# A nanobody against a carboxymuconolactone decarboxylase family protein: design review

The nanobody covers a surface of the target, a carboxymuconolactone decarboxylase family protein from Pirellulaceae, that is built from two stretches of the chain. One runs from the end of a helix through a short loop into the next helix. The other is the end of the last helix and the C-terminal tail beyond it. Together they offer aliphatic side chains, charges of both signs and accessible backbone groups.

Target sequence: MIPKRYQQMHQTHPEFMQAYEAMGQAARESGPLSDREVALVKLAISLSSGQEGAAHSHCRKALEASCSGDDLRHVALLTAPTLGFPAMMRNRGWVEDVLAKAETRDV

Starting nanobody: QLQLVESGGGLVQAGGSMRLSCAASGSIDYNAYGWHRQAPGKQRELVAAIGGKKTKYDDSVKGRFTISRDNTKNTVYLQMNSLKVEDTAVYYCARYPWGSRSANYWGQGTQVTVSS

All structures and outcomes here are computed, so statements about binding express the predicted quality of an interface, untested by experiment. Residues are numbered sequentially along each chain, not by an antibody scheme.

In the starting model, the binder's CDR1 follows the target from Ser66 to Gly69, and its Tyr30 lies against target Leu63, Gly69, Leu99, Ala102 and Glu103. CDR2 meets target Glu103 and the tail residues Asp106 and Val107. In CDR3, Arg95 and Trp98 engage target Glu64, while the loop's backbone hydrogen-bonds to target Arg105. Each trial makes one mutation in the incumbent, the best design so far, and is judged against it.

## Trial 1: aspartate in place of Gly51

With aspartate in place of Gly51 in CDR2, predicted affinity decreases. The glycine only grazes target Arg105 and Val107, and the variant cannot be placed on the target with confidence. An acid near an arginine might seem a natural match, but this position may lack room for a side chain or depend on glycine's backbone freedom. The starting design remains the incumbent.

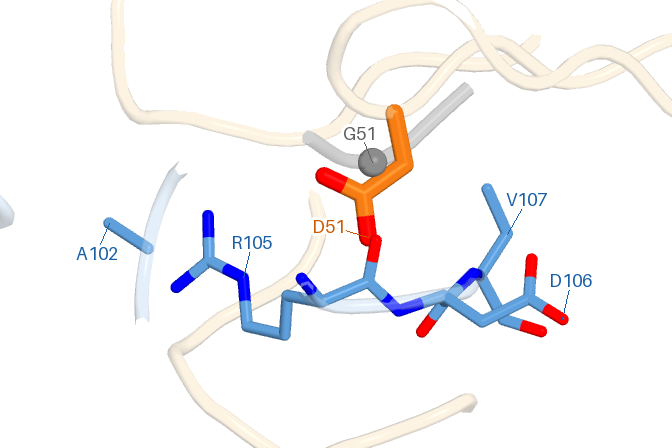
Aspartate in place of Gly51 near target Arg105 and Val107, with the old residue in gray, the new one in orange and the target's residues in blue. In every panel, a dashed line is a polar contact in that particular model; the text counts only contacts that most of the models share.

## Trial 2: methionine in place of Trp98

Methionine in place of Trp98 in CDR3 leaves predicted affinity about the same. Tryptophan rests against target Arg60, Glu64, Ala102 and Arg105, whereas methionine lies on Arg60 and Leu63, keeping the backbone hydrogen bond to Glu64. The backbone of binder Ser100 also gains a bond to target Arg105. The gains plausibly offset the loss of the broad ring, and the mutation is not kept.

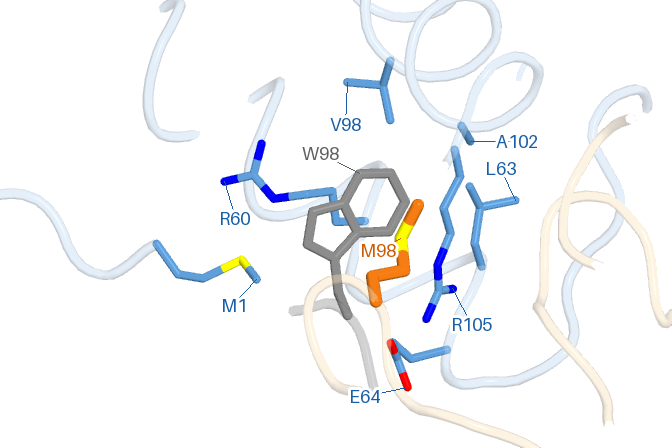
Methionine in place of Trp98, among target Arg60, Leu63, Glu64, Ala102 and Arg105.

## Trial 3: phenylalanine in place of Trp98

With phenylalanine in place of Trp98, predicted affinity increases. The new ring retains tryptophan's contacts with target Arg60, Glu64, Ala102 and Arg105 and adds Leu63, while the backbone bond to Glu64 holds. It appears compact enough to reach the leucine, as methionine does, yet broad enough to keep the other partners. This variant becomes the incumbent.

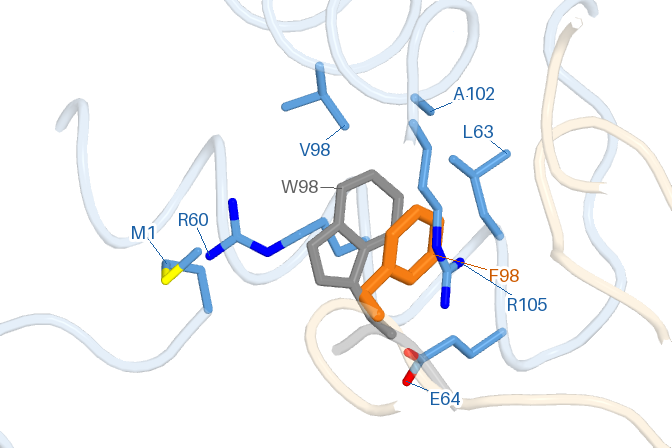
Phenylalanine in place of Trp98, with target Arg60, Leu63, Glu64, Ala102 and Arg105.

## Trial 4: tryptophan in place of Gly99

Tryptophan in place of Gly99 in CDR3 decreases predicted affinity. Glycine makes only glancing contact with target Arg105, and the indole settles against target Arg60. That added contact does not explain the decline, though a bulky residue may strain the loop beside binder Phe98. Gly99 stays.

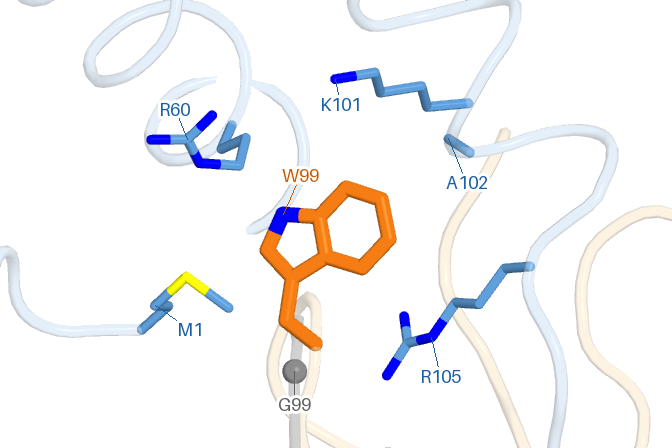
Tryptophan in place of Gly99, shown with target Arg60 and Arg105.

## Trial 5: proline in place of Tyr30

When proline stands in place of Tyr30 in CDR1, predicted affinity decreases sharply. The tyrosine bridges both stretches of the target site, touching Leu63 and Gly69 in one and Leu99, Ala102 and Glu103 in the other. No reliable binding arrangement emerges for the variant. Proline removes the aromatic ring and constrains the backbone, and either could be responsible. The incumbent stands.

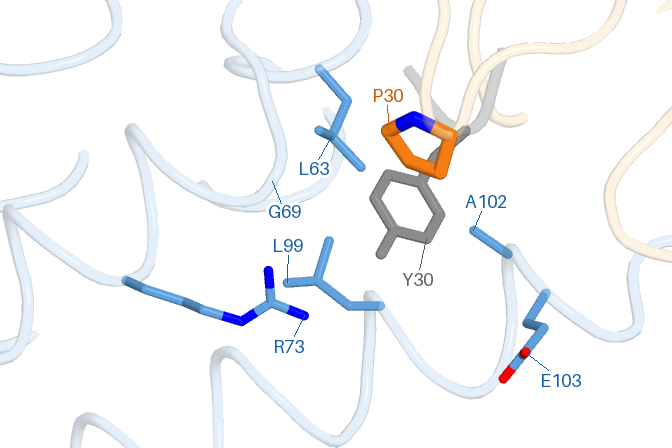
Proline in place of Tyr30, amid target Leu63, Gly69, Leu99, Ala102 and Glu103.

## Trial 6: histidine in place of Asp29

Histidine in place of Asp29 in CDR1 brings a decrease in predicted affinity. Aspartate sits against target Ser68 and hydrogen-bonds to the backbone of Gly69. Histidine bonds to target Glu103 instead, and binder Gly52 gains a backbone bond with target Arg105. A short carboxylate suits the exposed amides at the start of a helix, which may be why the exchange is a poor one. Asp29 is retained.

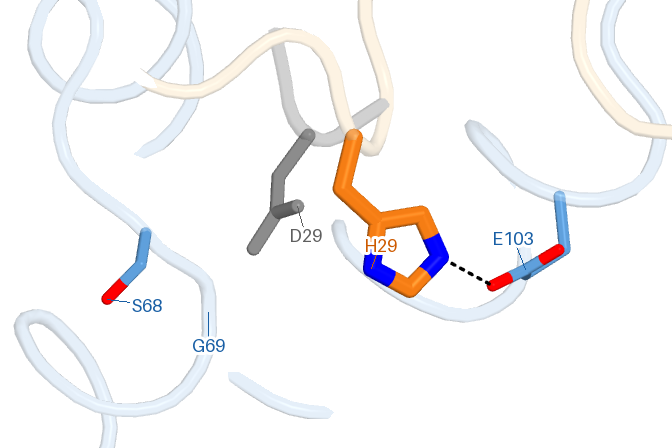
Histidine in place of Asp29, with target Ser68, Gly69 and Glu103.

## Trial 7: serine in place of Gly26

With serine in place of Gly26 in CDR1, predicted affinity decreases greatly. Glycine merely brushes target Ser66, and serine hydrogen-bonds to it. However, binder Ser27 loses its backbone bond and packing with Ser66, and binder Phe98 leaves target Arg105, which gains a bond to the backbone of binder Ser100. The new hydroxyl seems to displace a better interaction next door, and the mutation is dropped.

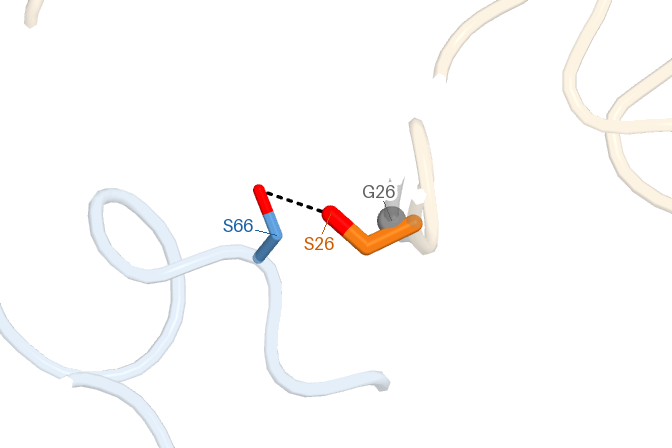
Serine in place of Gly26, beside target Ser66.

## Trial 8: methionine in place of Lys56

Methionine in place of Lys56 in CDR2 causes a large decrease in predicted affinity. Both side chains lie against target Val107, so the local contact offers no explanation. Elsewhere, binder Asp29 loses its bond to target Gly69, while binder Gly52 and Phe98 gain contacts with target Arg105 and Met1, respectively. The lysine's charge may help position the binder near the target's acidic C-terminus. Lys56 stays.

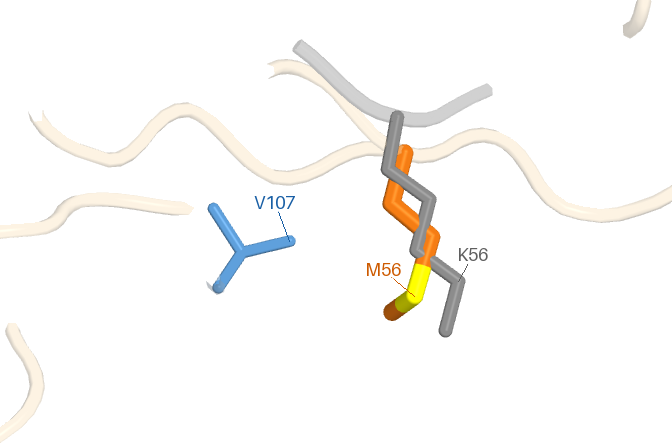
Methionine in place of Lys56, next to target Val107.

## Trial 9: arginine in place of Asn31

With arginine in place of Asn31 in CDR1, the predicted affinity decreases steeply. Asparagine hydrogen-bonds to the backbone of target Leu63, and the variant yields no trustworthy complex. A short amide working this close to the target's main chain probably leaves little space for a long, charged replacement. The incumbent is unchanged.

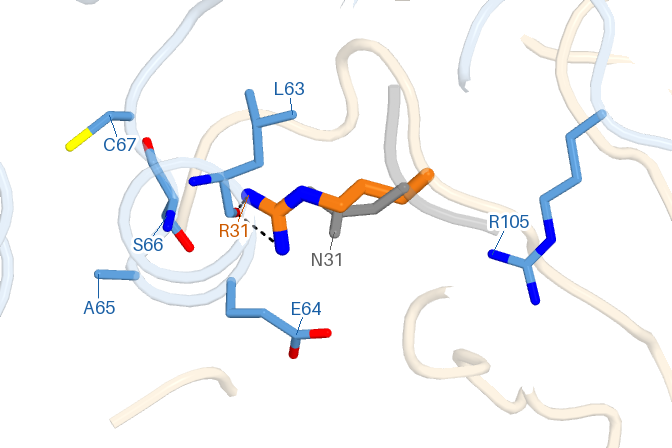
Arginine in place of Asn31, with target Leu63 through Cys67 and Arg105.

## Trial 10: methionine in place of Thr55

Methionine in place of Thr55 in CDR2 makes no appreciable difference to predicted affinity. Either residue only skims target Val107, so the longer hydrophobic chain apparently finds nothing more to cover. The mutation is not carried forward.

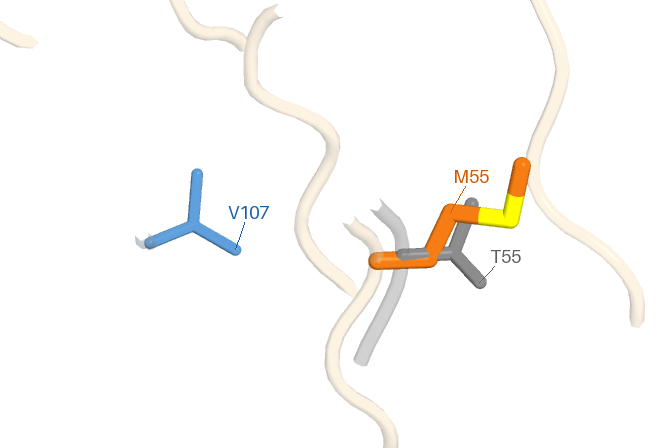
Methionine in place of Thr55, near target Val107.

## Trial 11: threonine in place of Lys53

With threonine in place of Lys53 in CDR2, predicted affinity holds roughly steady. Both residues rest against target Glu103 and share a backbone-to-backbone hydrogen bond with it. Threonine adds a side-chain bond to that residue's backbone, perhaps merely replacing a bond to water or compensating for the lost charge. The incumbent keeps Lys53.

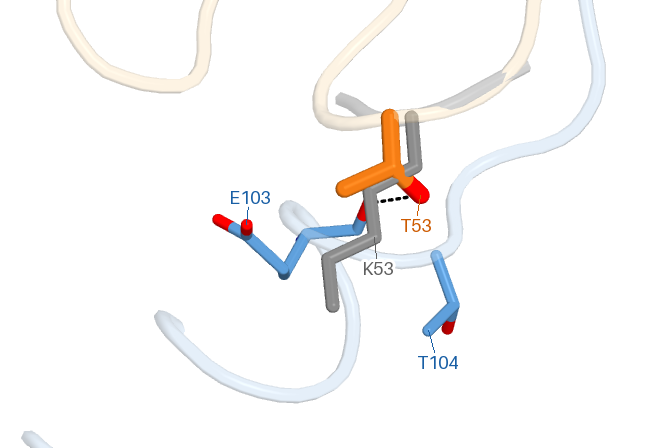
Threonine in place of Lys53, alongside target Glu103 and Thr104.

## Trial 12: valine in place of Gly52

Valine in place of Gly52 in CDR2 increases predicted affinity. Glycine scarcely reaches target Ala102, Glu103 and Arg105, whereas valine fits against Ala102 and Glu103 at the end of the last helix. Binder Tyr30 gains hydrogen bonds to target Arg73 and Glu103, and the backbone of binder Ser100 bonds to target Arg105.

In exchange, binder Lys53 loses its backbone bond with target Glu103, and binder Lys54 and Phe98 no longer pack against target Asp106 and Arg105, respectively. Filling a gap with a small hydrophobic group, together with firmer anchoring of the tyrosine, seems to outweigh those losses. Val52 joins Phe98 in the incumbent.

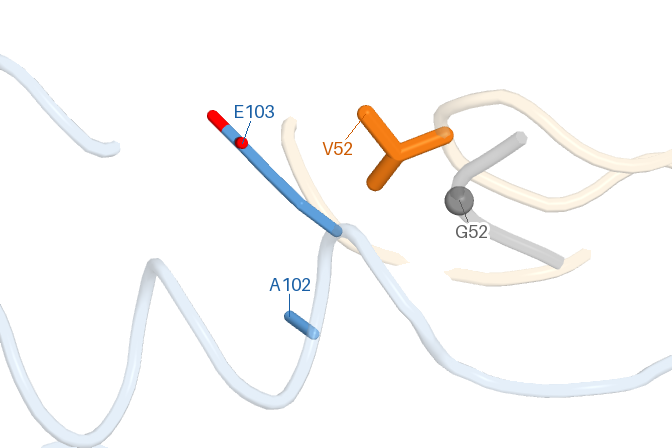
Valine in place of Gly52, with target Ala102 and Glu103.

## Trial 13: valine in place of Ile50

Valine in place of Ile50 in CDR2 leaves predicted affinity essentially level. Both residues have only marginal contact with target Val107, so the deleted carbon probably contributes little to the interface. Ile50 remains.

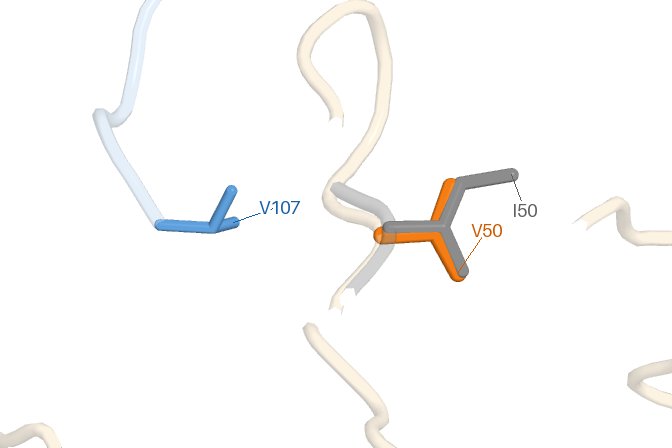
Valine in place of Ile50, near target Val107.

## Trial 14: alanine in place of Gly26

With alanine in place of Gly26, predicted affinity is about unchanged. Like glycine, alanine hardly meets target Ser66. Binder Ser27 loses its backbone bond to that serine and binder Phe98 leaves target Leu63, but binder Arg95 gains a bond to Ser66 and binder Lys54 reaches target Thr104. The contrast with trial 7 suggests that serine's penalty involves its hydroxyl, and that losing the Ser27 bond is not the whole cause. Gly26 is kept.

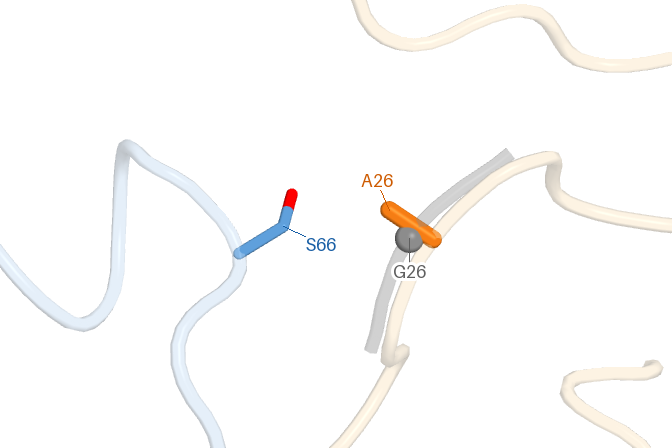
Alanine in place of Gly26, beside target Ser66.

## Trial 15: asparagine in place of Arg101

Asparagine in place of Arg101 in CDR3 produces an increase in predicted affinity. Arginine grazes target Val107, and asparagine is in similarly light contact with Arg105, Asp106 and Val107, which explains little. The benefit may be indirect: binder Phe98 now also lies against target Lys101, and a positive charge is gone from the neighborhood of target Arg105. The incumbent now carries Val52, Phe98 and Asn101.

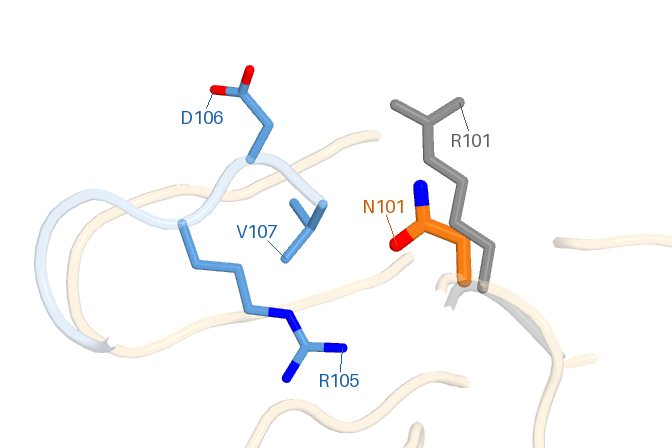
Asparagine in place of Arg101, with target Arg105, Asp106 and Val107.

## Trial 16: tyrosine in place of Phe98

With tyrosine in place of Phe98, predicted affinity decreases by a wide margin. Phenylalanine nestles among target Arg60, Leu63, Val98, Lys101 and Ala102, its backbone bonded to Glu64, but tyrosine trades all of this for contact with Arg105. Binder Asp29 loses its hold on target Ser68 and Gly69, and binder Tyr30 also leaves Gly69, although the backbone of binder Tyr96 gains a bond to target Arg105. The largely nonpolar site probably cannot accommodate the hydroxyl. Phe98 stays.

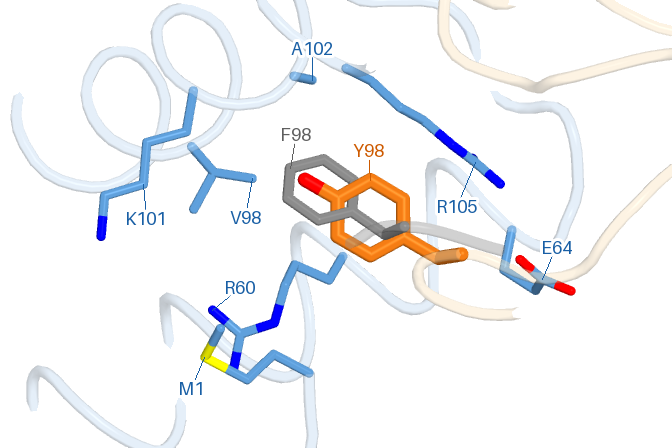
Tyrosine in place of Phe98, with target Arg60, Glu64, Val98, Lys101, Ala102 and Arg105.

## Trial 17: asparagine in place of Tyr96

Asparagine in place of Tyr96 in CDR3 decreases predicted affinity severely. In the incumbent, the tyrosine has only slight contact with target Arg105, yet the variant's position on the target becomes uncertain. Direct contacts do not account for this, and the ring may instead support the shape of CDR3 from within the binder. The mutation is discarded.

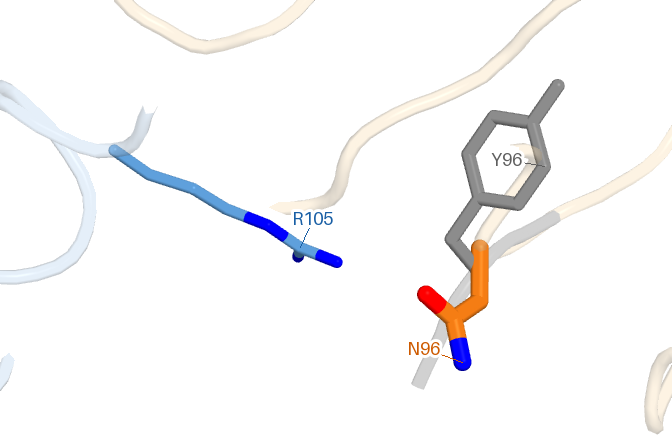
Asparagine in place of Tyr96 near target Arg105, with the variant laid onto the earlier design's pose.

## Trial 18: glutamate in place of Ala32

With glutamate in place of Ala32 in CDR1, predicted affinity decreases. Glutamate keeps alanine's contact with target Arg105 and adds a salt bridge to it, but the backbone of binder Pro97 loses its bond to that arginine. Target Val107 also exchanges contact with binder Ala49 for contact with Lys54. The charge pair seems not to repay the disturbance around the tail, and Ala32 remains.

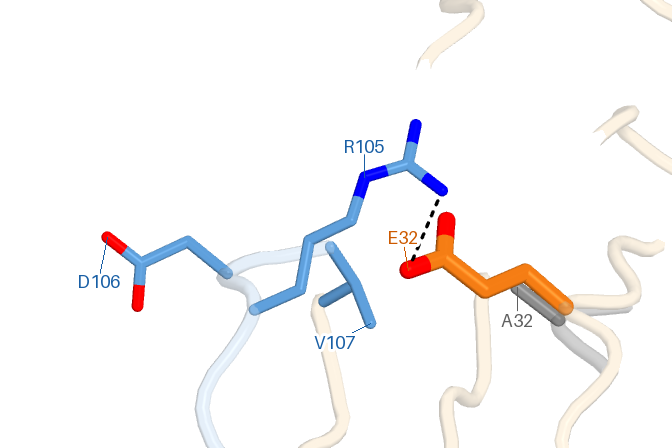
Glutamate in place of Ala32, by target Arg105, Asp106 and Val107.

## Trial 19: arginine in place of Pro97

Arginine in place of Pro97 in CDR3 leaves predicted affinity much as it is. The hydrogen bond to target Arg105 comes from the backbone and survives, which likely explains the tolerance, although binder Phe98 loses contact with target Lys101. The mutation is not adopted.

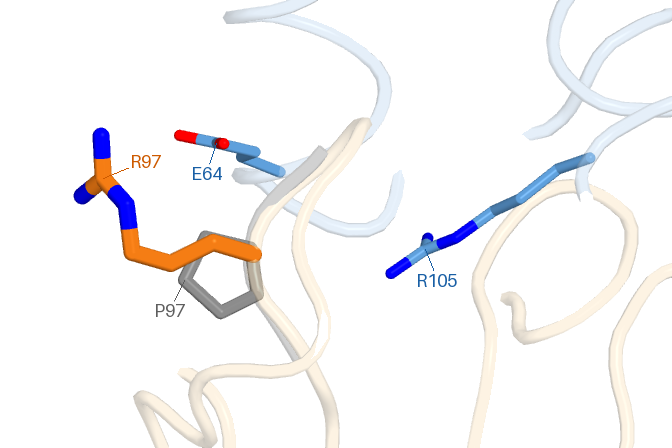
Arginine in place of Pro97, with target Glu64 and Arg105.

## The resulting design

The best design has valine in place of Gly52, phenylalanine in place of Trp98 and asparagine in place of Arg101. Its predicted affinity is far higher than that of the starting nanobody, and its interface is modelled with confidence.

Final sequence: QLQLVESGGGLVQAGGSMRLSCAASGSIDYNAYGWHRQAPGKQRELVAAIGVKKTKYDDSVKGRFTISRDNTKNTVYLQMNSLKVEDTAVYYCARYPFGSNSANYWGQGTQVTVSS

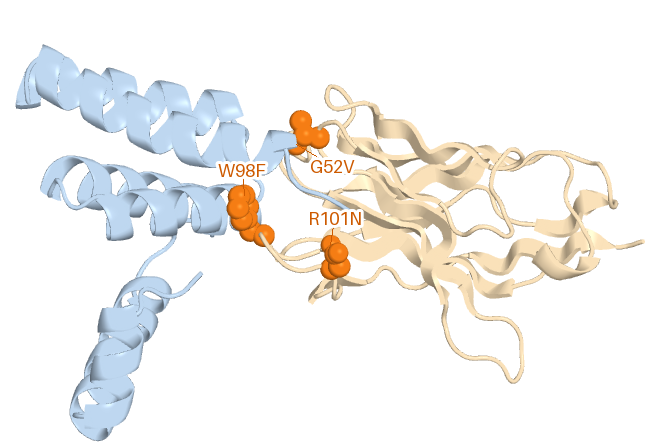
The whole final complex, with the target in pale blue, the binder in pale orange and the side chains that differ from the start as orange spheres.

## What this target wants from a binder

The predictions favor aromatic residues that span both stretches of the site. Binder Tyr30 covers target Leu63, Leu99 and Ala102 and finds polar partners in Arg73 and Glu103. At binder position 98, phenylalanine does better than tryptophan or methionine and far better than tyrosine. A small hydrophobic residue, valine, is favored at binder position 52 against the end of the last helix, and neutral asparagine is preferred to arginine at position 101.

Around this core, the models favor short polar residues that bond to the target's backbone: binder Ser27, Asp29 and Asn31 pair with target Ser66, Gly69 and Leu63, respectively. Binder Arg95 holds target Glu64, while binder Lys53 and Lys54 form salt bridges with target Glu103 and Asp106. Along the tail, target Arg105 is met by binder Ala32 and the CDR3 backbone, and target Val107 by binder Ala49 and Lys56.

The predictions argue for keeping the binder's Gly51, Lys56, Tyr96 and Gly99, even though their direct contacts are modest. They disfavor proline at position 30, larger residues at 29 and 31, and new polar contacts that unsettle existing ones, as with serine at 26 or glutamate at 32. Binder positions 50, 53, 55 and 97 each accept the one substitution tried, without a gain in predicted affinity.